User: How does this nanobody sit on its target, the DUF559 domain-containing protein from Pseudonocardiaceae?

Target: MVDACRRLSRRIRLTTAHWNVTLASADGVIIGRPDAWYDDVGLAWEIDSRAFHYGPRDYERTLARNSRYAAAGILVVQTLPARLRDNPEAVAAELEKAHRAAAARPRPPVRIVEGS

Starting nanobody: QVQLVETGGGLVQTGGSLRLSCKASGRTDDILAMGWFRQAPGKERDFVAKIFVLFDSITYADSVKGRFTISRDNASNMVYLLMNNLKPEDTAVYYCAAVVILTGSLNNAENYDYWGQGTQVTVSS

Reply: Every structure and outcome here is a model's prediction, plausible but never measured. Numbering runs sequentially along each chain rather than by an antibody scheme.

The site is mostly helical. In the binder's CDR2, Phe52, Leu54 and Phe55 cover a hydrophobic patch around the target's Leu8 and Pro88, while Lys50 forms a salt bridge with target Glu89. CDR1 and CDR3 meet at target Arg11, which pairs with the binder's Asp30. Each step is compared with the parent, the best design so far.

User: Suppose phenylalanine 52 to tyrosine and phenylalanine 55 to leucine enter the binder together. What happens?

Reply: Binding would probably weaken sharply. In the parent, both rings touch the target's Leu8 and Pro88, but the variant has no reliable placement. An added hydroxyl or a lost ring could each disturb that patch.

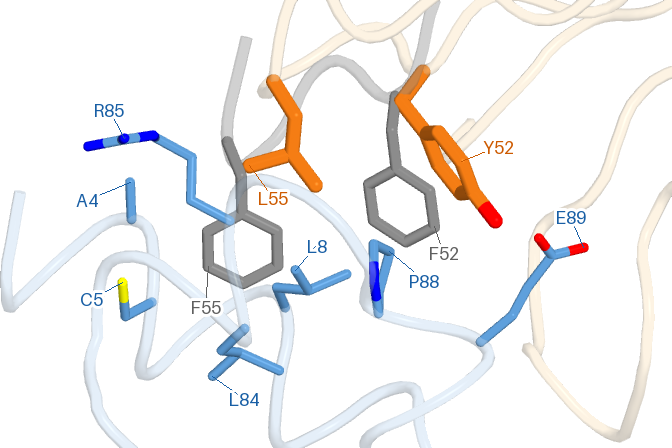
Phenylalanine 52 to tyrosine and phenylalanine 55 to leucine by target Leu8, Leu84 and Pro88, with old side chains gray, new ones orange and target residues blue. Each close-up shows one of several predicted models, with close polar atoms joined by dashes; a bond that most other predictions lack is treated as absent in the text.

User: Is phenylalanine 55 to tyrosine worth making for tighter binding?

Reply: No, it is predicted to bind far worse. Phe55 nestles among the target's Met1, Ala4, Cys5, Leu8, Leu84 and Pro88, and with tyrosine the model cannot settle on a complex. These nonpolar surroundings may offer a hydroxyl neither room nor a partner.

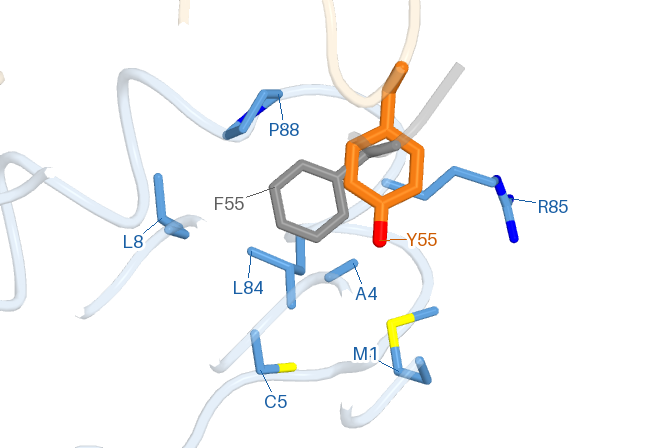
Phenylalanine 55 to tyrosine among target Ala4, Leu8, Leu84 and Pro88.

User: Rate phenylalanine 52 to leucine: helps, hurts, or neutral?

Reply: It is predicted to hurt badly, leaving the docking uncertain. Leucine is still hydrophobic, so the ring's broad face against target Leu8 and Pro88 may be what matters.

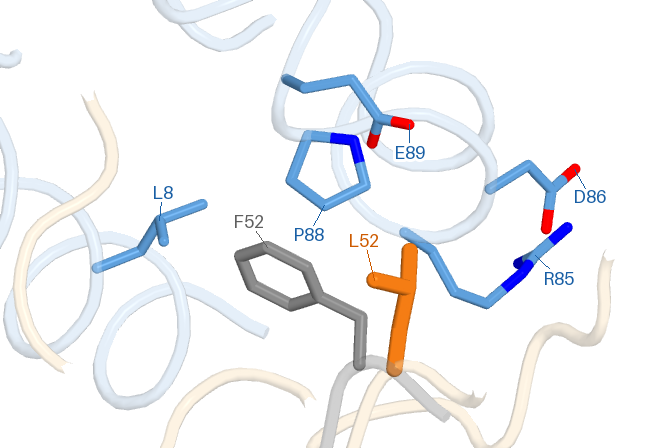
Phenylalanine 52 to leucine near target Leu8, Pro88 and Glu89.

User: What happens with phenylalanine 55 to tryptophan?

Reply: Binding would likely weaken, though less than with tyrosine. Again no dependable arrangement emerges. The hollow by target Leu8 and Leu84 seems suited to phenylalanine's size as well as its nonpolar character.

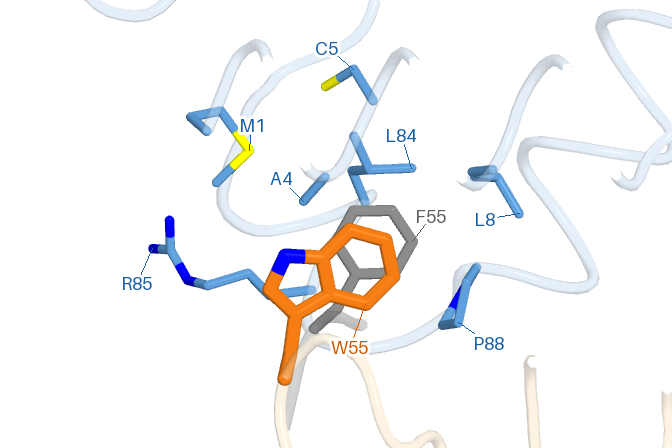
Phenylalanine 55 to tryptophan among target Ala4, Leu8, Leu84 and Pro88.

User: Is valine 100 to leucine with isoleucine 101 to threonine worth synthesizing?

Reply: Probably not; predicted binding looks unchanged. Position 100 only grazes target Arg11 either way. Ile101 rests against that arginine, whereas threonine just brushes it and target Arg13, apparently at little cost. The parent stays.

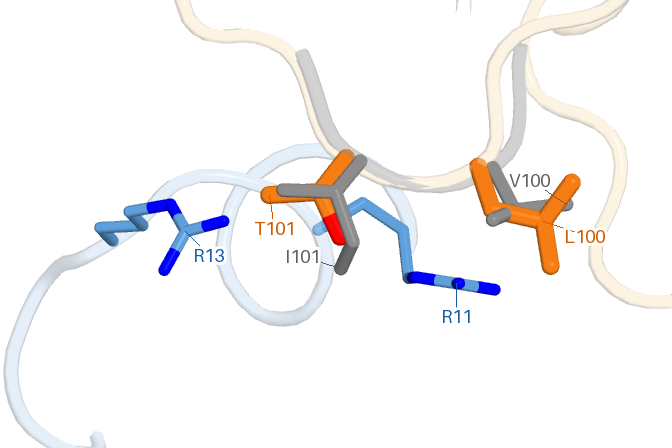
Valine 100 to leucine and isoleucine 101 to threonine near target Arg11 and Arg13.

User: How do you rate valine 100 to tryptophan with leucine 102 to phenylalanine?

Reply: The pair is predicted to help, and both swaps enter the parent. Trp100 lies against target Arg11, which valine hardly reaches. Phe102 keeps leucine's backbone hydrogen bond to Arg11 and its contact with Glu89, adds a backbone bond to Arg13, and spreads onto the target's Ile12, Ala92 and Ala93.

The added coverage plausibly outweighs losing Phe55's contact with target Leu8 and Ser57's hydrogen bond to target Arg85, though neither swap alone can take the credit.

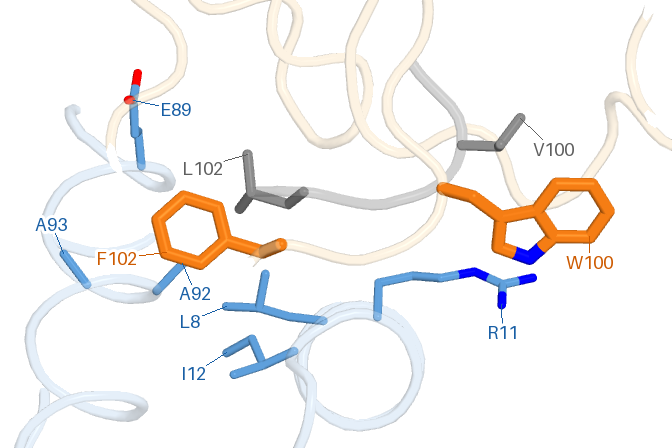
Valine 100 to tryptophan and leucine 102 to phenylalanine by target Arg11, Ile12, Ala92 and Ala93.

User: Suppose leucine 106 to phenylalanine goes in. What follows?

Reply: Binding would probably weaken, so the swap is left out. Either residue leans on target Glu89 and bonds to it through the backbone. Elsewhere, Asp29 gains a backbone bond to target Arg7, and Phe55 trades target Arg85 for Leu8. These contacts do not explain the decline.

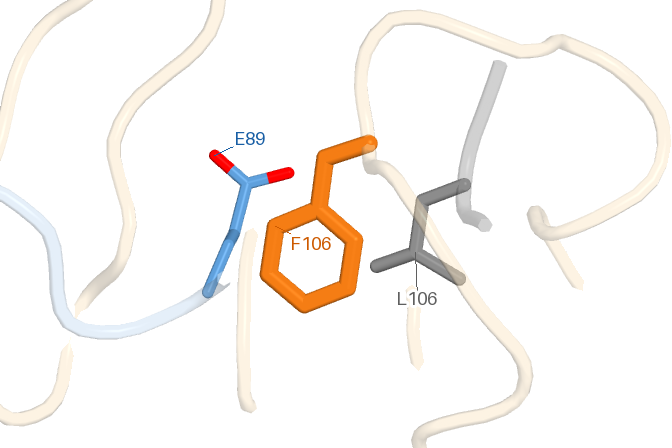
Leucine 106 to phenylalanine beside target Glu89.

User: Is isoleucine 31 to proline worth making?

Reply: Yes, it is predicted to bind better, and it joins the parent. Ile31 has no lasting target contact, proline only skims target Arg11, and neighboring Asp30 loses its packing and salt bridge with that arginine. Proline may favorably stiffen CDR1, but the contacts offer no clear reason.

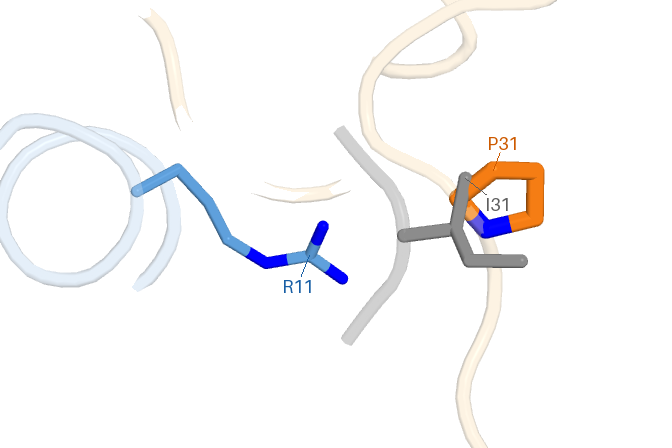
Isoleucine 31 to proline near target Arg11.

User: Does phenylalanine 52 to leucine with threonine 103 to aspartate help or hurt?

Reply: It is expected to hurt severely, with no trustworthy complex. Phe52 now spans target Leu8, Pro88 and Glu89, while Thr103 scarcely reaches target Arg13. Leucine's earlier result makes it the likelier cause; the aspartate's share is unknown.

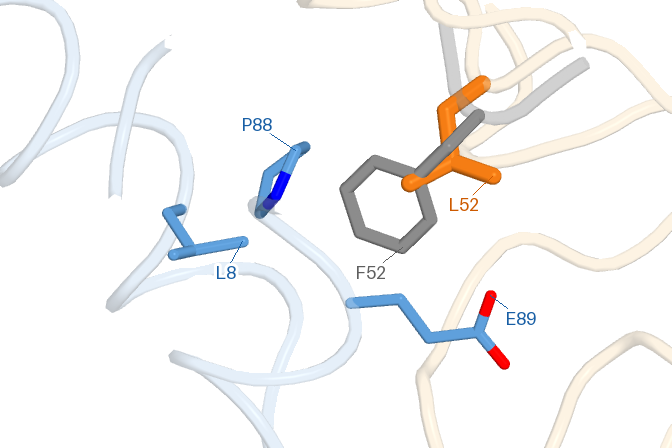
Phenylalanine 52 to leucine by target Leu8, Pro88 and Glu89.

User: What if serine 57 to valine comes with leucine 106 to phenylalanine?

Reply: Binding is expected to improve, and both swaps are carried forward. Valine keeps serine's contact with target Pro88, offering a more hydrophobic surface to its ring. Position 106 holds target Glu89 as before, and Phe55 regains target Leu8. Phe106 alone is unfavorable in the earlier parent, so valine may be responsible, but the addition of Pro31 clouds that comparison.

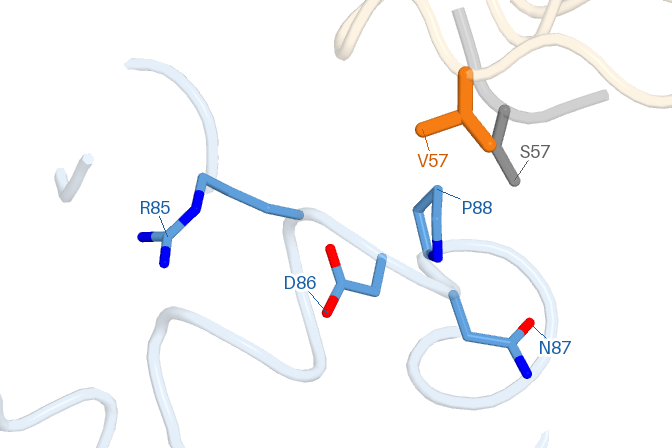
Serine 57 to valine near target Arg85, Asp86 and Pro88.

User: Is phenylalanine 102 to leucine with serine 105 to aspartate worth synthesizing?

Reply: No, its modelled binding is much worse, and its position on the target becomes unclear. It gives up the ring covering target Ile12, Ala92 and Ala93. It also puts a negative charge where serine brushes target Glu89, which could be repulsive.

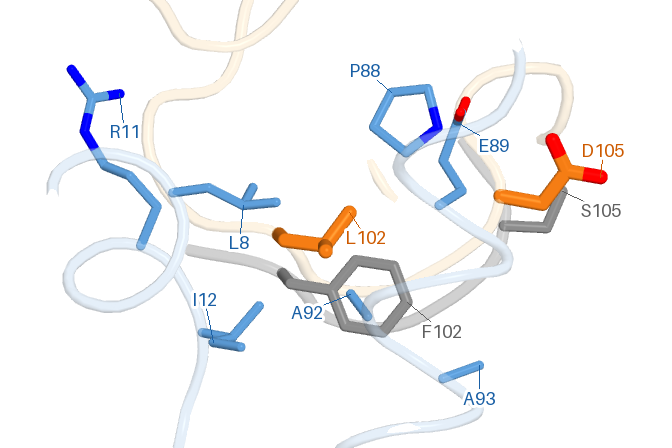
Phenylalanine 102 to leucine and serine 105 to aspartate near target Ile12, Glu89, Ala92 and Ala93.

User: Rate phenylalanine 52 to leucine with phenylalanine 106 to leucine.

Reply: The prediction is that it hurts, although the model does place this variant. Leu52 keeps target Pro88 and Glu89 but misses Leu8. Leu54 shifts from target Leu8 to Arg11, and Phe55 loses target Ala4. Position 106 keeps its contacts, so thinner coverage by CDR2 seems the likelier explanation.

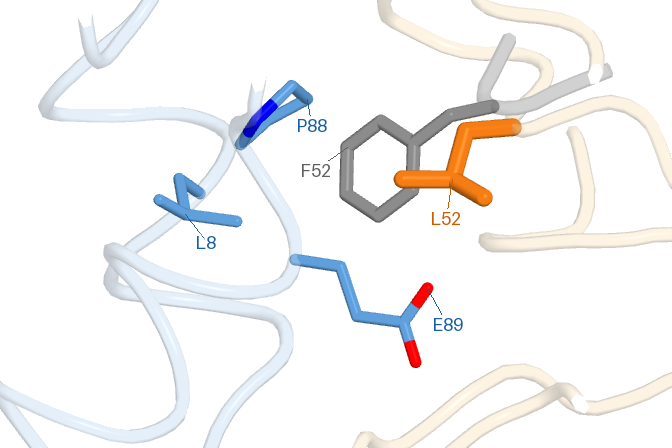
Phenylalanine 52 to leucine beside target Leu8, Pro88 and Glu89.

User: Suppose the swaps are lysine 50 to threonine and phenylalanine 55 to leucine. What then?

Reply: Binding would probably fall steeply, and no convincing fit remains. Threonine cannot make lysine's salt bridge to target Glu89, and leucine may underfill the space among target Ala4, Leu8, Leu84 and Pro88. Either could be responsible.

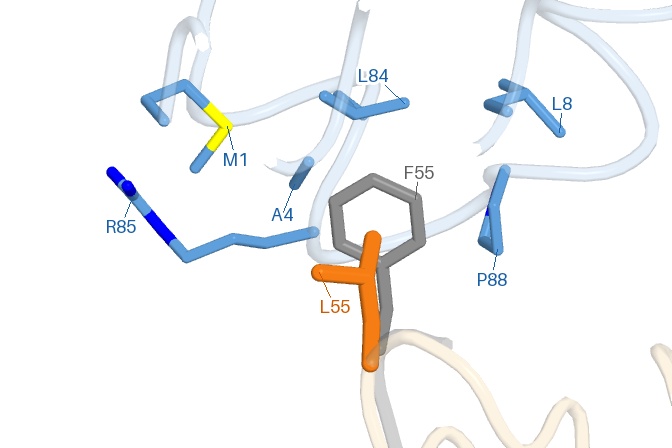
Phenylalanine 55 to leucine among target Ala4, Leu8, Leu84 and Pro88.

User: Is phenylalanine 102 to leucine worth making by itself?

Reply: No, it is expected to bind far worse, again without a reliable placement, so this swap does the damage even without Asp105. The starting design accommodates leucine here, which suggests the revised binder has come to depend on the ring's reach to target Ile12, Ala92 and Ala93.

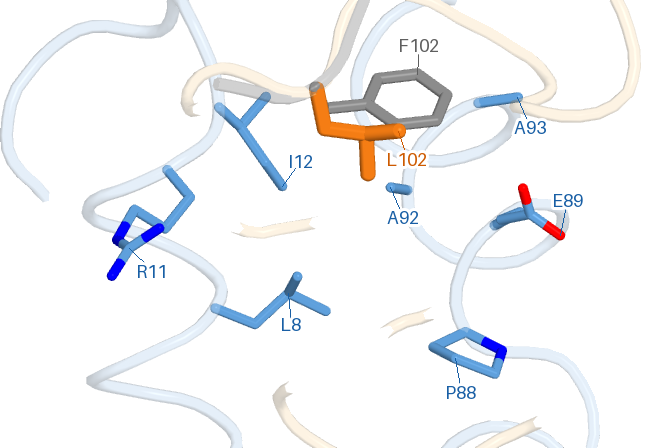
Phenylalanine 102 to leucine by target Arg11, Ile12, Ala92 and Ala93.

User: Aspartate 30 to methionine with lysine 50 to asparagine: helps, hurts, or neutral?

Reply: It likely hurts. Met30 keeps the backbone hydrogen bond that Asp30 now makes to target Arg11, but the short, neutral Asn50 loses hold of target Glu89. Ser105 picks up a hydrogen bond to that glutamate, while Phe52 slips off target Leu8. The missing salt bridge is the main suspect, though it is not isolated.

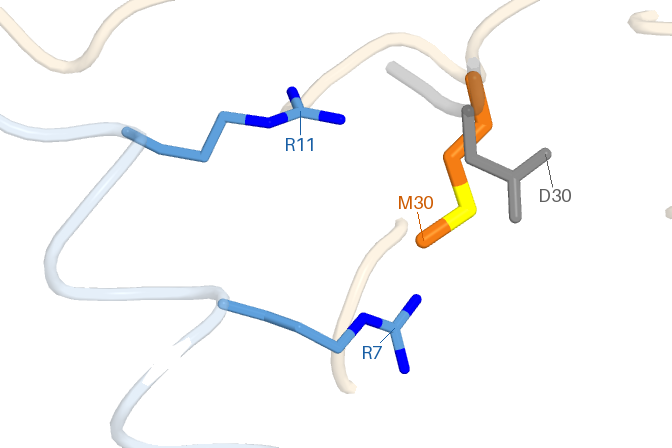
Aspartate 30 to methionine near target Arg7 and Arg11.

User: What happens with leucine 32 to arginine and leucine 54 to isoleucine?

Reply: Binding would probably weaken greatly, and the docking becomes doubtful. Leu32 rests on target Arg11, so an arginine there could bring like charges together. Leu54 lies against target Arg7 and Leu8, where isoleucine's earlier branching may fit poorly. Their effects cannot be separated.

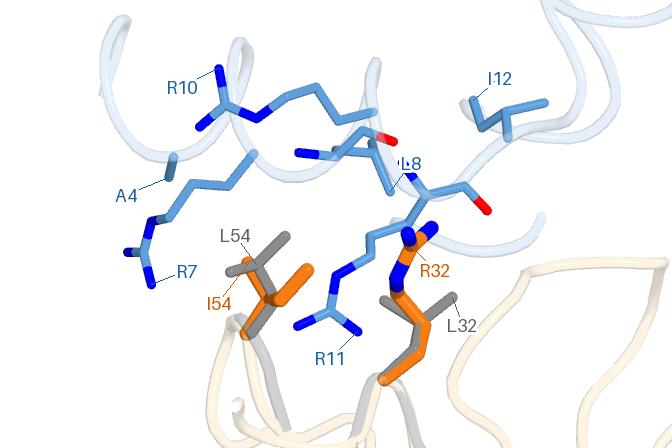
Leucine 32 to arginine and leucine 54 to isoleucine, laid onto the parent's pose near target Arg7, Leu8 and Arg11.

User: Is asparagine 107 to serine worth synthesizing?

Reply: Probably not; expected binding is about the same. Neither residue makes lasting contact with the target, and the parent keeps asparagine.

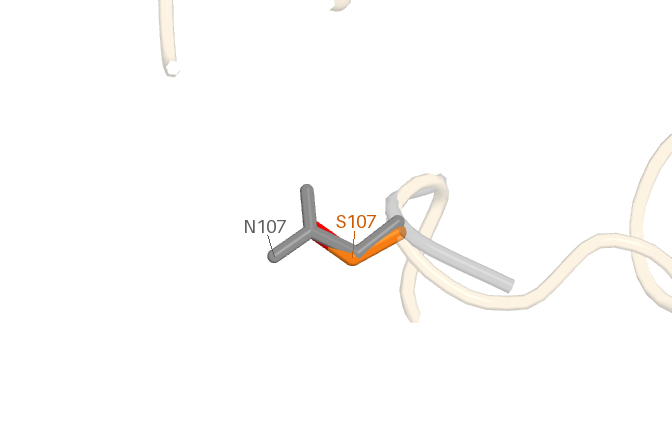
Asparagine 107 to serine, with no target residue close enough to be drawn.

User: How do you rate aspartate 30 to tyrosine?

Reply: It is predicted to be neutral, so the parent stands. Tyrosine keeps the backbone bond to target Arg11 and adds a hydrogen bond to target Arg7, while Phe55 loses target Leu8. The gain and loss may cancel.

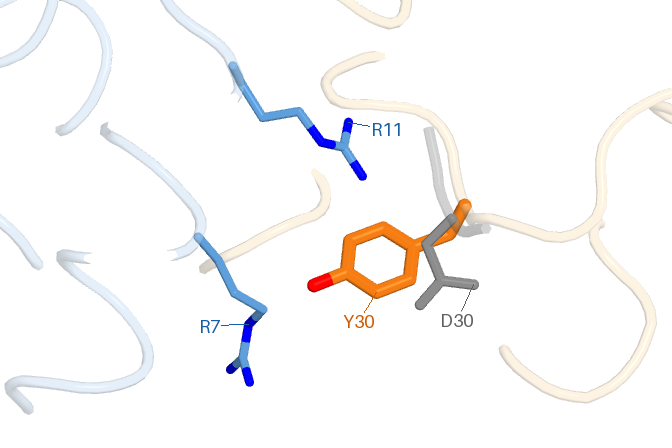
Aspartate 30 to tyrosine near target Arg7 and Arg11.

User: Which design comes out best overall?

Reply: The one carrying Pro31, Val57, Trp100, Phe102 and Phe106. It is predicted to bind far better than the start, with moderate confidence in its modelled interface.

Its sequence: QVQLVETGGGLVQTGGSLRLSCKASGRTDDPLAMGWFRQAPGKERDFVAKIFVLFDVITYADSVKGRFTISRDNASNMVYLLMNNLKPEDTAVYYCAAVWIFTGSFNNAENYDYWGQGTQVTVSS

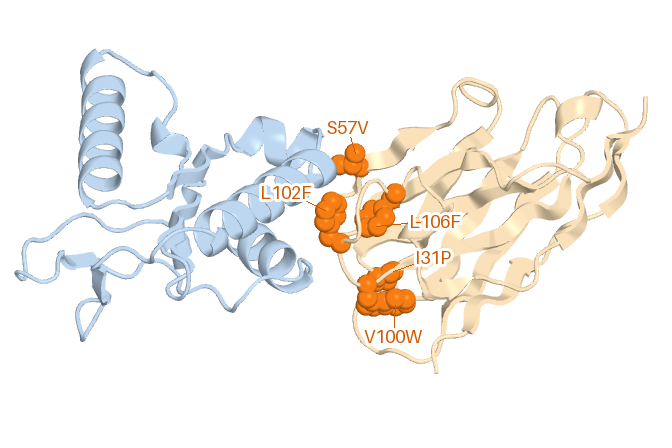
The whole final complex, with the target pale blue, the binder pale orange and side chains that differ from the start as orange spheres.

User: What does this target want from a binder?

Reply: The predictions favor three phenylalanines on its nonpolar surfaces: Phe52 over target Leu8 and Pro88, Phe55 among target Ala4, Leu8, Leu84 and Pro88, and Phe102 across target Ile12, Ala92 and Ala93. Hydrophobic Leu54 and Val57 flank the CDR2 pair.

At target Glu89, they favor the positive charge of Lys50, alongside a backbone bond from position 106, where the best side chain is unsettled. Around target Arg11, they favor backbone bonds from positions 30, 100 and 102, packing from Leu32, and Pro31 nearby. Trp100 and Val57 are supported only as members of pairs. Positions 30, 101 and 107 look more forgiving.

The predictions argue against leucine at 52 or 102, and against tyrosine or tryptophan at 55. Less certainly, since these come only in combinations, they discourage leucine at 55, isoleucine at 54, removing Lys50, and placing like charges beside the target's Arg11 or Glu89.